The target is the UPF0102 protein OMM_06521 from Desulfobacterales, or possibly one domain of it. Its site combines a helical face near the N-terminus with strands and a connecting loop near the C-terminus.

Target sequence: MKDKRHQLGKDSETLAVNYLLENGYTIIQRNFRTKGGEIDIIARENNTLVFVEVKSRTSTRYGHALQSLTHRQKKRLTKTALMYLHQHQMKNQSARFDVVAIQKKQYTGTDIRLIKNAFEIMS

The binder is an antibody Fv, which starts as: VH: QVQLVQSGAEVKKPGSSVKVSCKASGYLFTYYAMHWVRQAPGQGLEWMGVIDPYDDITDYNQRFKGRVTITADESTSTAYMELSSLRSEDTAVYYCARPSSRNWGLGYWGQGTLVTVSS VL: DIVMTQTPLSLSVTPGQPASISCRSSRSLLDSDGDTLLHWYLQKPGQSPQLLIYKVSDRRIGVPDRFSGSGSGTDFTLKISRVEAEDVGVYYCSQSLDYPYTFGQGTKLEIK

This is the structural model for those sequences.
Amino acid sequence: MKDKRHQLGKDSETLAVNYLLENGYTIIQRNFRTKGGEIDIIARENNTLVFVEVKSRTSTRYGHALQSLTHRQKKRLTKTALMYLHQHQMKNQSARFDVVAIQKKQYTGTDIRLIKNAFEIMS
Amino acid sequence: QVQLVQSGAEVKKPGSSVKVSCKASGYLFTYYAMHWVRQAPGQGLEWMGVIDPYDDITDYNQRFKGRVTITADESTSTAYMELSSLRSEDTAVYYCARPSSRNWGLGYWGQGTLVTVSS
Amino acid sequence: DIVMTQTPLSLSVTPGQPASISCRSSRSLLDSDGDTLLHWYLQKPGQSPQLLIYKVSDRRIGVPDRFSGSGSGTDFTLKISRVEAEDVGVYYCSQSLDYPYTFGQGTKLEIK
Repeated sequence: MKDKRHQLGKDSETLAVNYLLENGYTIIQRNFRTKGGEIDIIARENNTLVFVEVKSRTSTRYGHALQSLTHRQKKRLTKTALMYLHQHQMKNQSARFDVVAIQKKQYTGTDIRLIKNAFEIMS
Repeated sequence: QVQLVQSGAEVKKPGSSVKVSCKASGYLFTYYAMHWVRQAPGQGLEWMGVIDPYDDITDYNQRFKGRVTITADESTSTAYMELSSLRSEDTAVYYCARPSSRNWGLGYWGQGTLVTVSS
Repeated sequence: DIVMTQTPLSLSVTPGQPASISCRSSRSLLDSDGDTLLHWYLQKPGQSPQLLIYKVSDRRIGVPDRFSGSGSGTDFTLKISRVEAEDVGVYYCSQSLDYPYTFGQGTKLEIK
């Protein structure tokens, strides 16, 4: 069996971008970084700005990929998203967080889920 | 853009074999299974089998067991379906199809390849 | 194999009127992740099949909202609230719970 664990990590953002495009999103930016954190993908669905976190796993043993986001991680993502909105003067912009969860299933391809409104902005 | 482009129509004699190709583009080939589905004239859809190009594991509809072979070539992003010992009832349009996500329906289909088996 | 049974096999509809297609599976299509793996395809004349609705009720991007799916367990329904000329073709339900994947016999939709 080929060891593709590192390859999935490298490919996961591309899989997510492609899945978002297939579902009618447009991509604004990838890998937006601040000193306090990073947003994997910034996209748009209709008139809504969408901040997207990509999570991937090679097994279902530990549950869904979404279940791995900690309170601390959500706070960091929220802070980074608010910085993006501030920098672009988007105080009236409709915005949300989505998660693209990627699970490599044994031999039957890849399970890709788009979870809209995956969590609320945290203070 | 996901595209699945199949090889052209074929006319075959009974007892021979046919090999249909399906060239994939616009996505990461090894992350999605490739399915084969056929449709006899005026009939419904019949699933033939699947390959996972990641590890080349296959599963076949038992109706075709021993006659169908599905392969994939990662270097060319191309899947193949070979059907042997052809009979007149194998006359059909043969499709390759890729799921949208693992088992959430077949979201992308090739254009179809007509295989006609006649004496 | 999981048997998929569609009714009716043929349907003739006045434009603007609703249409309803039933699909029954020989066993539950609920998987271990809580998804029900029932899908609907449309094959327009001379074309490859296209996925309309997956997992019972989720519309594929670009599918008009006049198409809706419902059901659970073994009984499923595809509804078209107002049939249009472009809806002509053969509709198939399908399951992806177990190999071999299986399809209903098809329902031919025509405009009268």

Every structure and binding outcome here comes from computation, and none from experiment. Numbering runs sequentially along each chain, and antibody residues are marked heavy or light.

## Heavy Ala33 to Trp and Ile57 to Phe

In predicted binding, is this double mutant an improvement or a regression over the starting design? A regression.

Heavy Ala33, in CDR-H1, only grazes target Thr108 and Gly109, whereas Trp lies against both and reaches target Tyr107. In CDR-H2, however, Phe loses the contact that heavy Ile57 makes with that tyrosine. Heavy Tyr31 also loses its backbone-to-backbone hydrogen bond with target Thr110. The larger rings may shift the fit, though neither can be blamed alone.

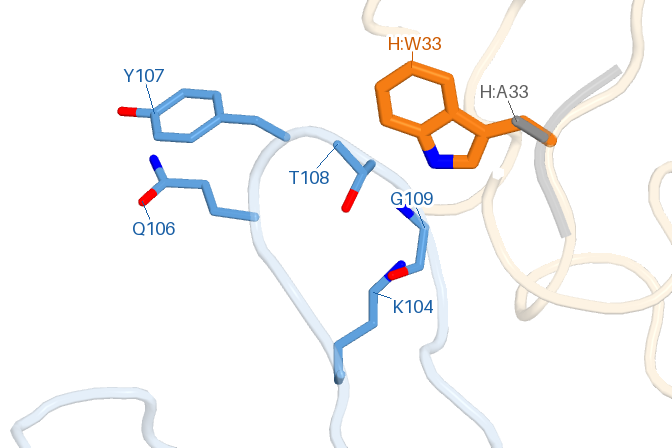
Heavy Ala33 to Trp, with the old side chain gray, the new one orange, and target residues including Tyr107, Thr108 and Gly109 blue. Each close-up shows one of several predicted models, with close polar atoms joined by dashes; the description keeps to bonds found in a majority of the models.

## Heavy Tyr31 to Asn and Ser100 to Arg

Do these changes bring a gain in affinity? No, predicted affinity falls sharply.

Heavy Tyr31, in CDR-H1, rests on target Leu8, Asp11 and Leu15 and hydrogen-bonds to Asp11. Heavy Ser100, in CDR-H3, only brushes target Tyr19 and Glu22. The mutant cannot be placed reliably, so lost ring packing and a poorly accommodated Arg both remain possible causes.

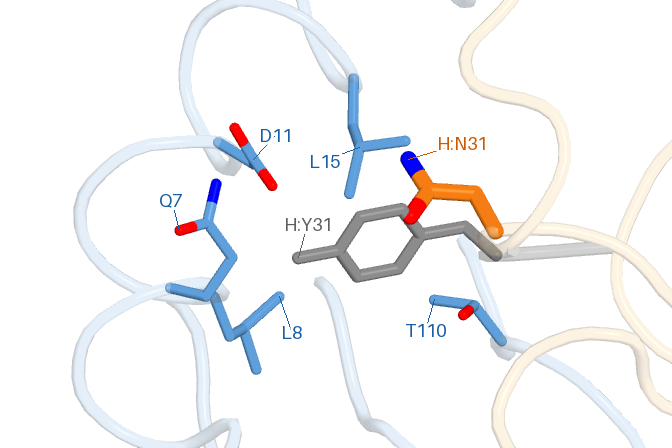
Heavy Tyr31 to Asn, overlaid on the earlier pose beside target Leu8, Asp11 and Leu15.

## Heavy Arg102 to Gly

Is this CDR-H3 change expected to enhance or reduce affinity? It is expected to reduce it greatly.

Heavy Arg102 lies along target Lys105, Thr108, Gly109 and Asp111, hydrogen-bonds to Thr108, and pairs its backbone with Thr110. Gly removes a positive charge near target Lys105, but also the side-chain packing. No dependable complex emerges, suggesting that this particular design cannot compensate for the loss.

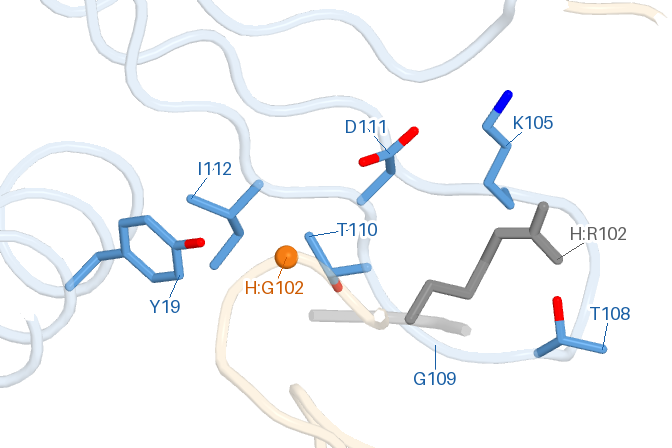
Heavy Arg102 to Gly, overlaid on the earlier pose beside target Lys105, Thr108 and Asp111.

## Heavy Ala33 to Gln and light Ile61 to Ser

Does binding get worse or better with this pair? Much worse, according to the prediction.

Gln puts a longer, polar group near target Thr108 and Gly109. Ser shortens light Ile61, the CDR-L2 residue leaning on target Asn23. The mutant's position is uncertain, so contacts cannot tell which change matters.

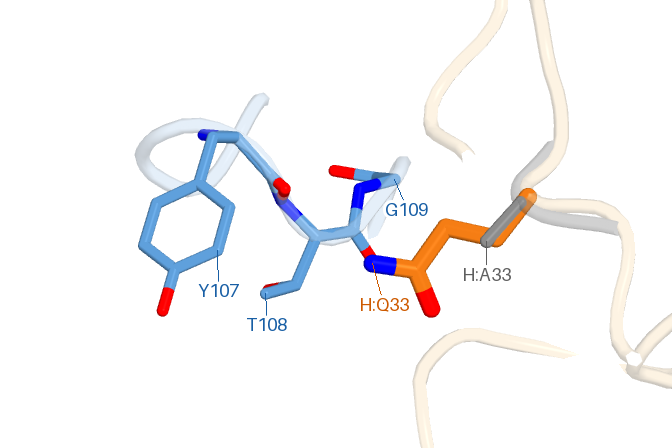
Heavy Ala33 to Gln, overlaid on the earlier pose beside target Tyr107, Thr108 and Gly109.

## Light Asp33 to Ser

Does this change strengthen the antibody's hold? No, modelled binding becomes far weaker.

Light Asp33, in CDR-L1, forms salt bridges with target Lys105 and Arg113, while sitting near the like-charged target Asp111. Neutral Ser cannot form such bridges, and the mutant has no convincing placement. Attraction to the basic residues probably outweighs the nearby repulsion.

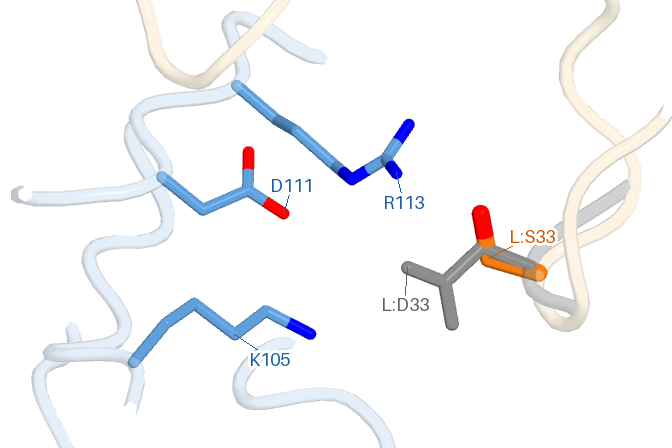
Light Asp33 to Ser, overlaid on the earlier pose beside target Lys105, Asp111 and Arg113.

## Heavy Trp104 to Glu

Does this change favour or disfavour binding? It is predicted to disfavour it strongly.

Heavy Trp104, in CDR-H3, lies against target Arg113. Glu could in principle pair with that charge, but no trustworthy arrangement appears. A broad aromatic face suits arginine's flat, positive group, and an opposite charge seems to be no substitute here.

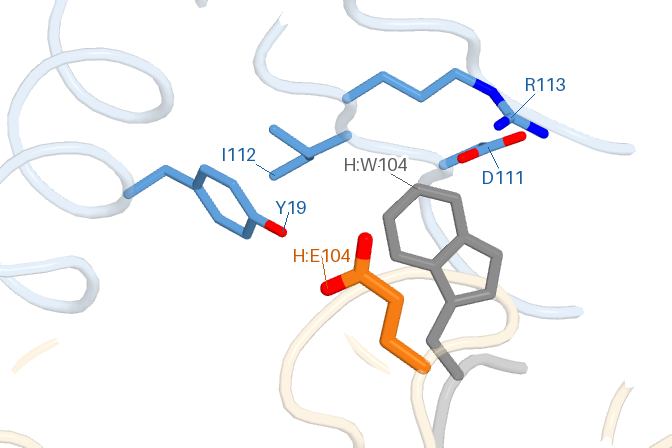
Heavy Trp104 to Glu, overlaid on the earlier pose beside target Tyr19, Ile112 and Arg113.

## Heavy Leu28 to Thr and Thr30 to Ile

Is this CDR-H1 mutant an improvement or a regression over the best design so far? A large regression in computed binding.

Heavy Leu28 covers target Asp11, Thr14 and Leu15, while heavy Thr30 has no lasting contact. The changes thus move hydrophobic bulk away from a position that meets the helix. That may explain the result, although the new contacts are unresolved.

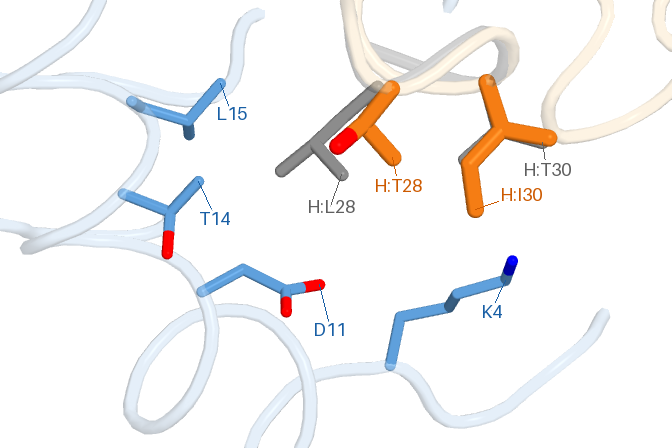
Heavy Leu28 to Thr and Thr30 to Ile, overlaid on the earlier pose beside target Asp11, Thr14 and Leu15.

## Heavy Tyr31 to Asn and Asp55 to Asn

Is this a gain-of-affinity pair? No, it greatly reduces predicted affinity.

Heavy Asp55, in CDR-H2, scarcely reaches target Tyr107, whereas heavy Tyr31 spreads across the target helix. Neither mutant with Asn at heavy position 31 settles into a reliable pose. Suspicion falls on the missing ring, though that change is not isolated.

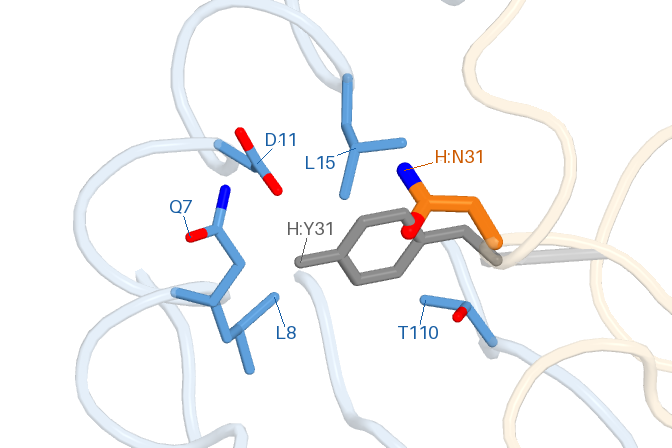
Heavy Tyr31 to Asn, overlaid on the earlier pose beside target Leu8, Asp11, Leu15 and Thr110.

## Heavy Tyr54 to Met and light Ile61 to Asp

Are these changes expected to enhance or reduce affinity? A steep reduction is expected.

Heavy Tyr54, in CDR-H2, nestles against target Lys4 and Lys104 and hydrogen-bonds to the Lys4 backbone. Met lacks both ring and hydroxyl, while Asp puts a charge where light Ile61 meets target Asn23. Either could hurt, and the modelled complex is too uncertain to decide.

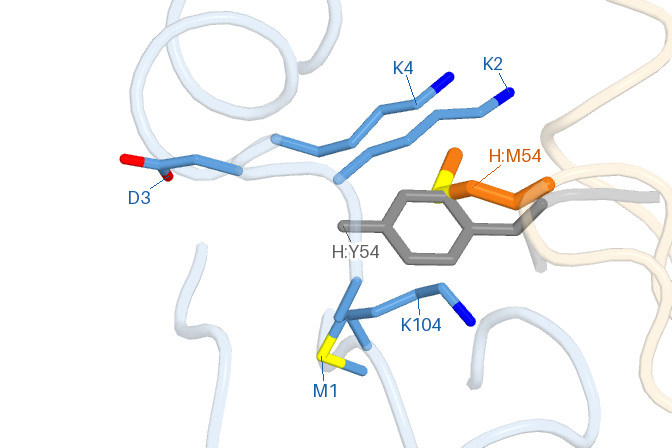
Heavy Tyr54 to Met, overlaid on the earlier pose beside target Lys4 and Lys104.

## Heavy Ala33 to Leu and Ser100 to Leu

Does binding get worse or better with these leucines? Better, the prediction says, and both are carried forward.

Heavy Leu33 packs against target Thr108 and Gly109, which Ala hardly reaches. Heavy Leu100 only skims target Tyr19. Meanwhile, heavy Asp52 loses its contact with target Tyr107 and its hydrogen bond to the target Thr108 backbone, and heavy Tyr31 loses its backbone pairing with target Thr110. Better filling beside the loop may offset these losses, but the credit belongs to the pair.

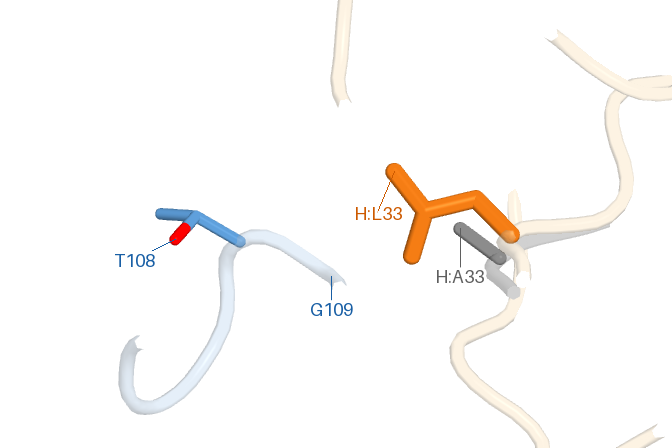
Heavy Ala33 to Leu beside target Thr108 and Gly109.

## Heavy Leu33 to Ala and Trp104 to Ala

Do these alanines strengthen the hold on the target? No, predicted binding is far weaker than in the best design so far.

The changes remove the bulk that meets target Thr108 and Gly109, along with the ring against target Arg113, and leave no credible pose. The earlier Glu mutant suggests that losing heavy Trp104 accounts for at least part of this.

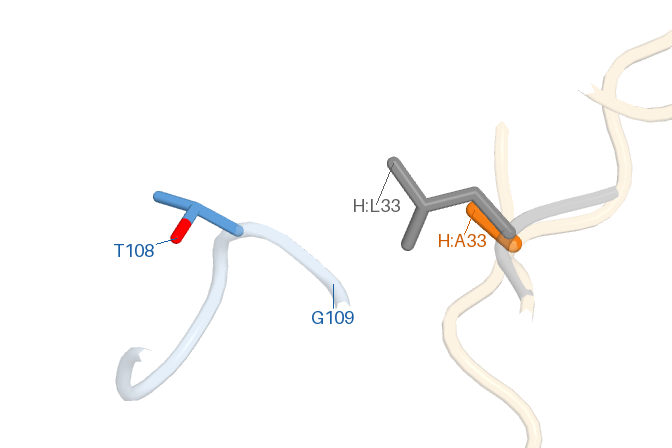
Heavy Leu33 to Ala, overlaid on the earlier pose beside target Thr108 and Gly109.

## Heavy Leu33 to Asn and Ile57 to Val

Does this pair favour or disfavour binding? Neither, as predicted binding stays about level, and the pair is not kept.

Heavy Val57 preserves the contact with target Tyr107, while heavy Asn33 only grazes target Thr108 and Gly109. Close packing at heavy position 33 therefore seems dispensable here, and the contacts do not fully explain the earlier gain from the leucines.

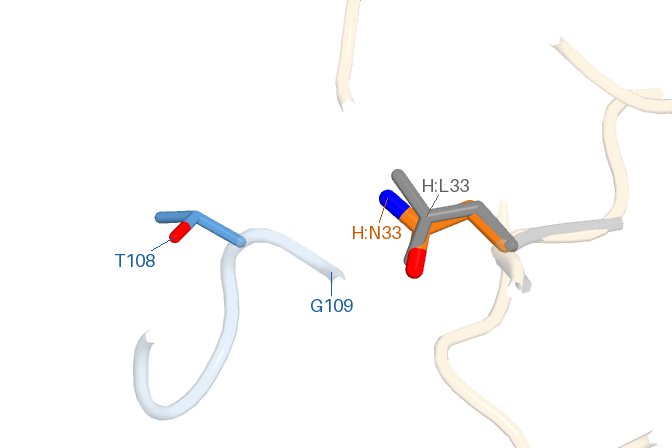
Heavy Leu33 to Asn beside target Thr108 and Gly109.

## Heavy Arg102 to Gly with the leucines present

With heavy Leu33 and Leu100 in place, is this change an improvement or a regression? An improvement in predicted binding, and it is carried forward.

Gly gives up Arg's packing and the salt bridge it makes in this design with target Asp111, but keeps the backbone hydrogen bond with target Thr110. The like charge near target Lys105 disappears, heavy Ser101 now presses on target Ile112, and heavy Asn103 meets target Thr108. CDR-H3 may fit more closely as a result. Since the same change fares badly in the starting design, one or both leucines apparently alter what this loop needs.

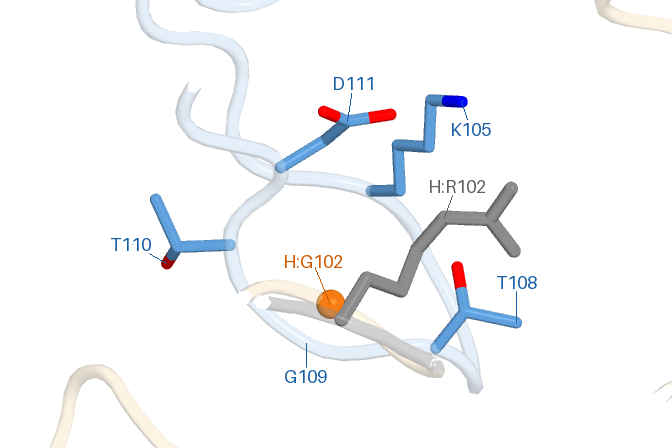
Heavy Arg102 to Gly beside target Lys105, Thr108, Thr110 and Asp111.

## Heavy Tyr31 to Ala

Does this change raise affinity? No, it lowers predicted affinity.

Ala still touches target Leu15 and keeps a backbone hydrogen bond to target Thr110. It loses the packing against target Leu8, Asp11 and Thr110, and the hydrogen bond to Asp11. Made alone, this change supports a role for the tyrosine side chain itself.

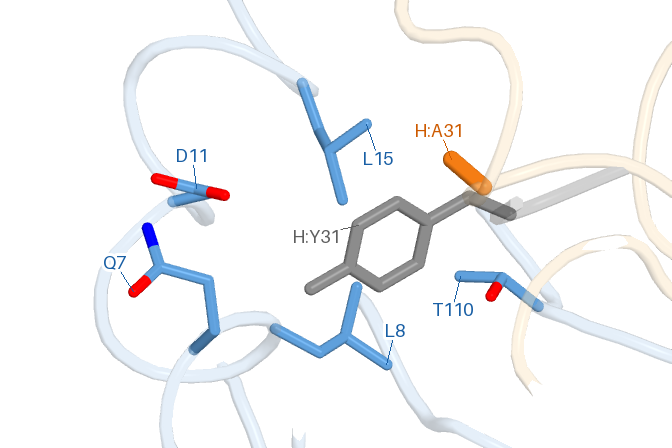
Heavy Tyr31 to Ala beside target Leu8, Asp11, Leu15 and Thr110.

## Heavy Tyr31 to Gln and Arg98 to His

Should this pair enhance or reduce affinity? It is expected to reduce it severely.

Gln can hydrogen-bond but offers the helix no ring. In CDR-H3, His is shorter than Arg and mostly neutral, so it probably sacrifices the salt bridge from heavy Arg98 to target Glu22. The mutant has no secure placement, and the two effects cannot be separated.

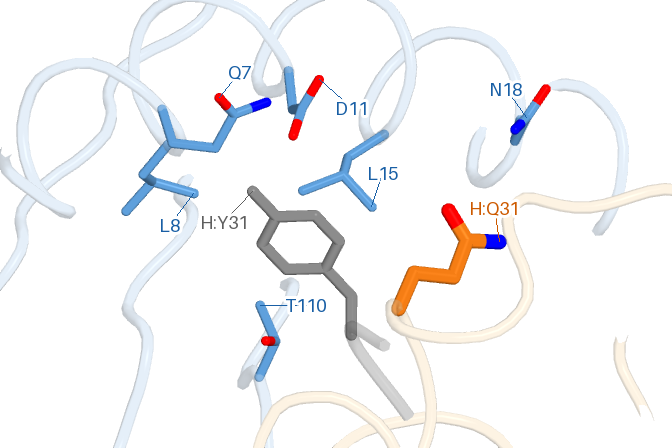
Heavy Tyr31 to Gln, overlaid on the earlier pose beside target Leu8, Asp11 and Leu15.

## What this target wants

The best design overall carries heavy Ala33 to Leu, Ser100 to Leu and Arg102 to Gly. It is predicted to bind far better than the start, with a confidently modelled interface.

Final sequence: VH: QVQLVQSGAEVKKPGSSVKVSCKASGYLFTYYLMHWVRQAPGQGLEWMGVIDPYDDITDYNQRFKGRVTITADESTSTAYMELSSLRSEDTAVYYCARPLSGNWGLGYWGQGTLVTVSS VL: DIVMTQTPLSLSVTPGQPASISCRSSRSLLDSDGDTLLHWYLQKPGQSPQLLIYKVSDRRIGVPDRFSGSGSGTDFTLKISRVEAEDVGVYYCSQSLDYPYTFGQGTKLEIK

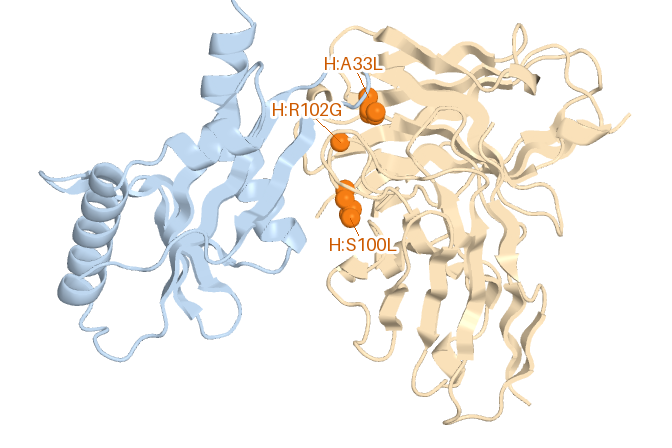
The final complex, with the target pale blue, the binder pale orange, and side chains that differ from the start as orange spheres.

The predictions favour aromatic side chains at heavy Tyr31, against target Leu8, Asp11 and Leu15, and at heavy Trp104, against target Arg113. They also favour an acid at light position 33, facing target Lys105 and Arg113. Paired changes give less direct support for hydrophobic heavy Leu28 and light Ile61 along the helical face, aromatic heavy Tyr54 beside target Lys4 and Lys104, and positive heavy Arg98 opposite target Glu22.

Near the target's loop, they favour Gly at heavy position 102, bonded through its backbone to target Thr110, when heavy Leu33 and Leu100 accompany it. They argue against making that change alone, stripping the interface's aromatic rings, neutralising light Asp33, or placing large rings at heavy positions 33 and 57 together.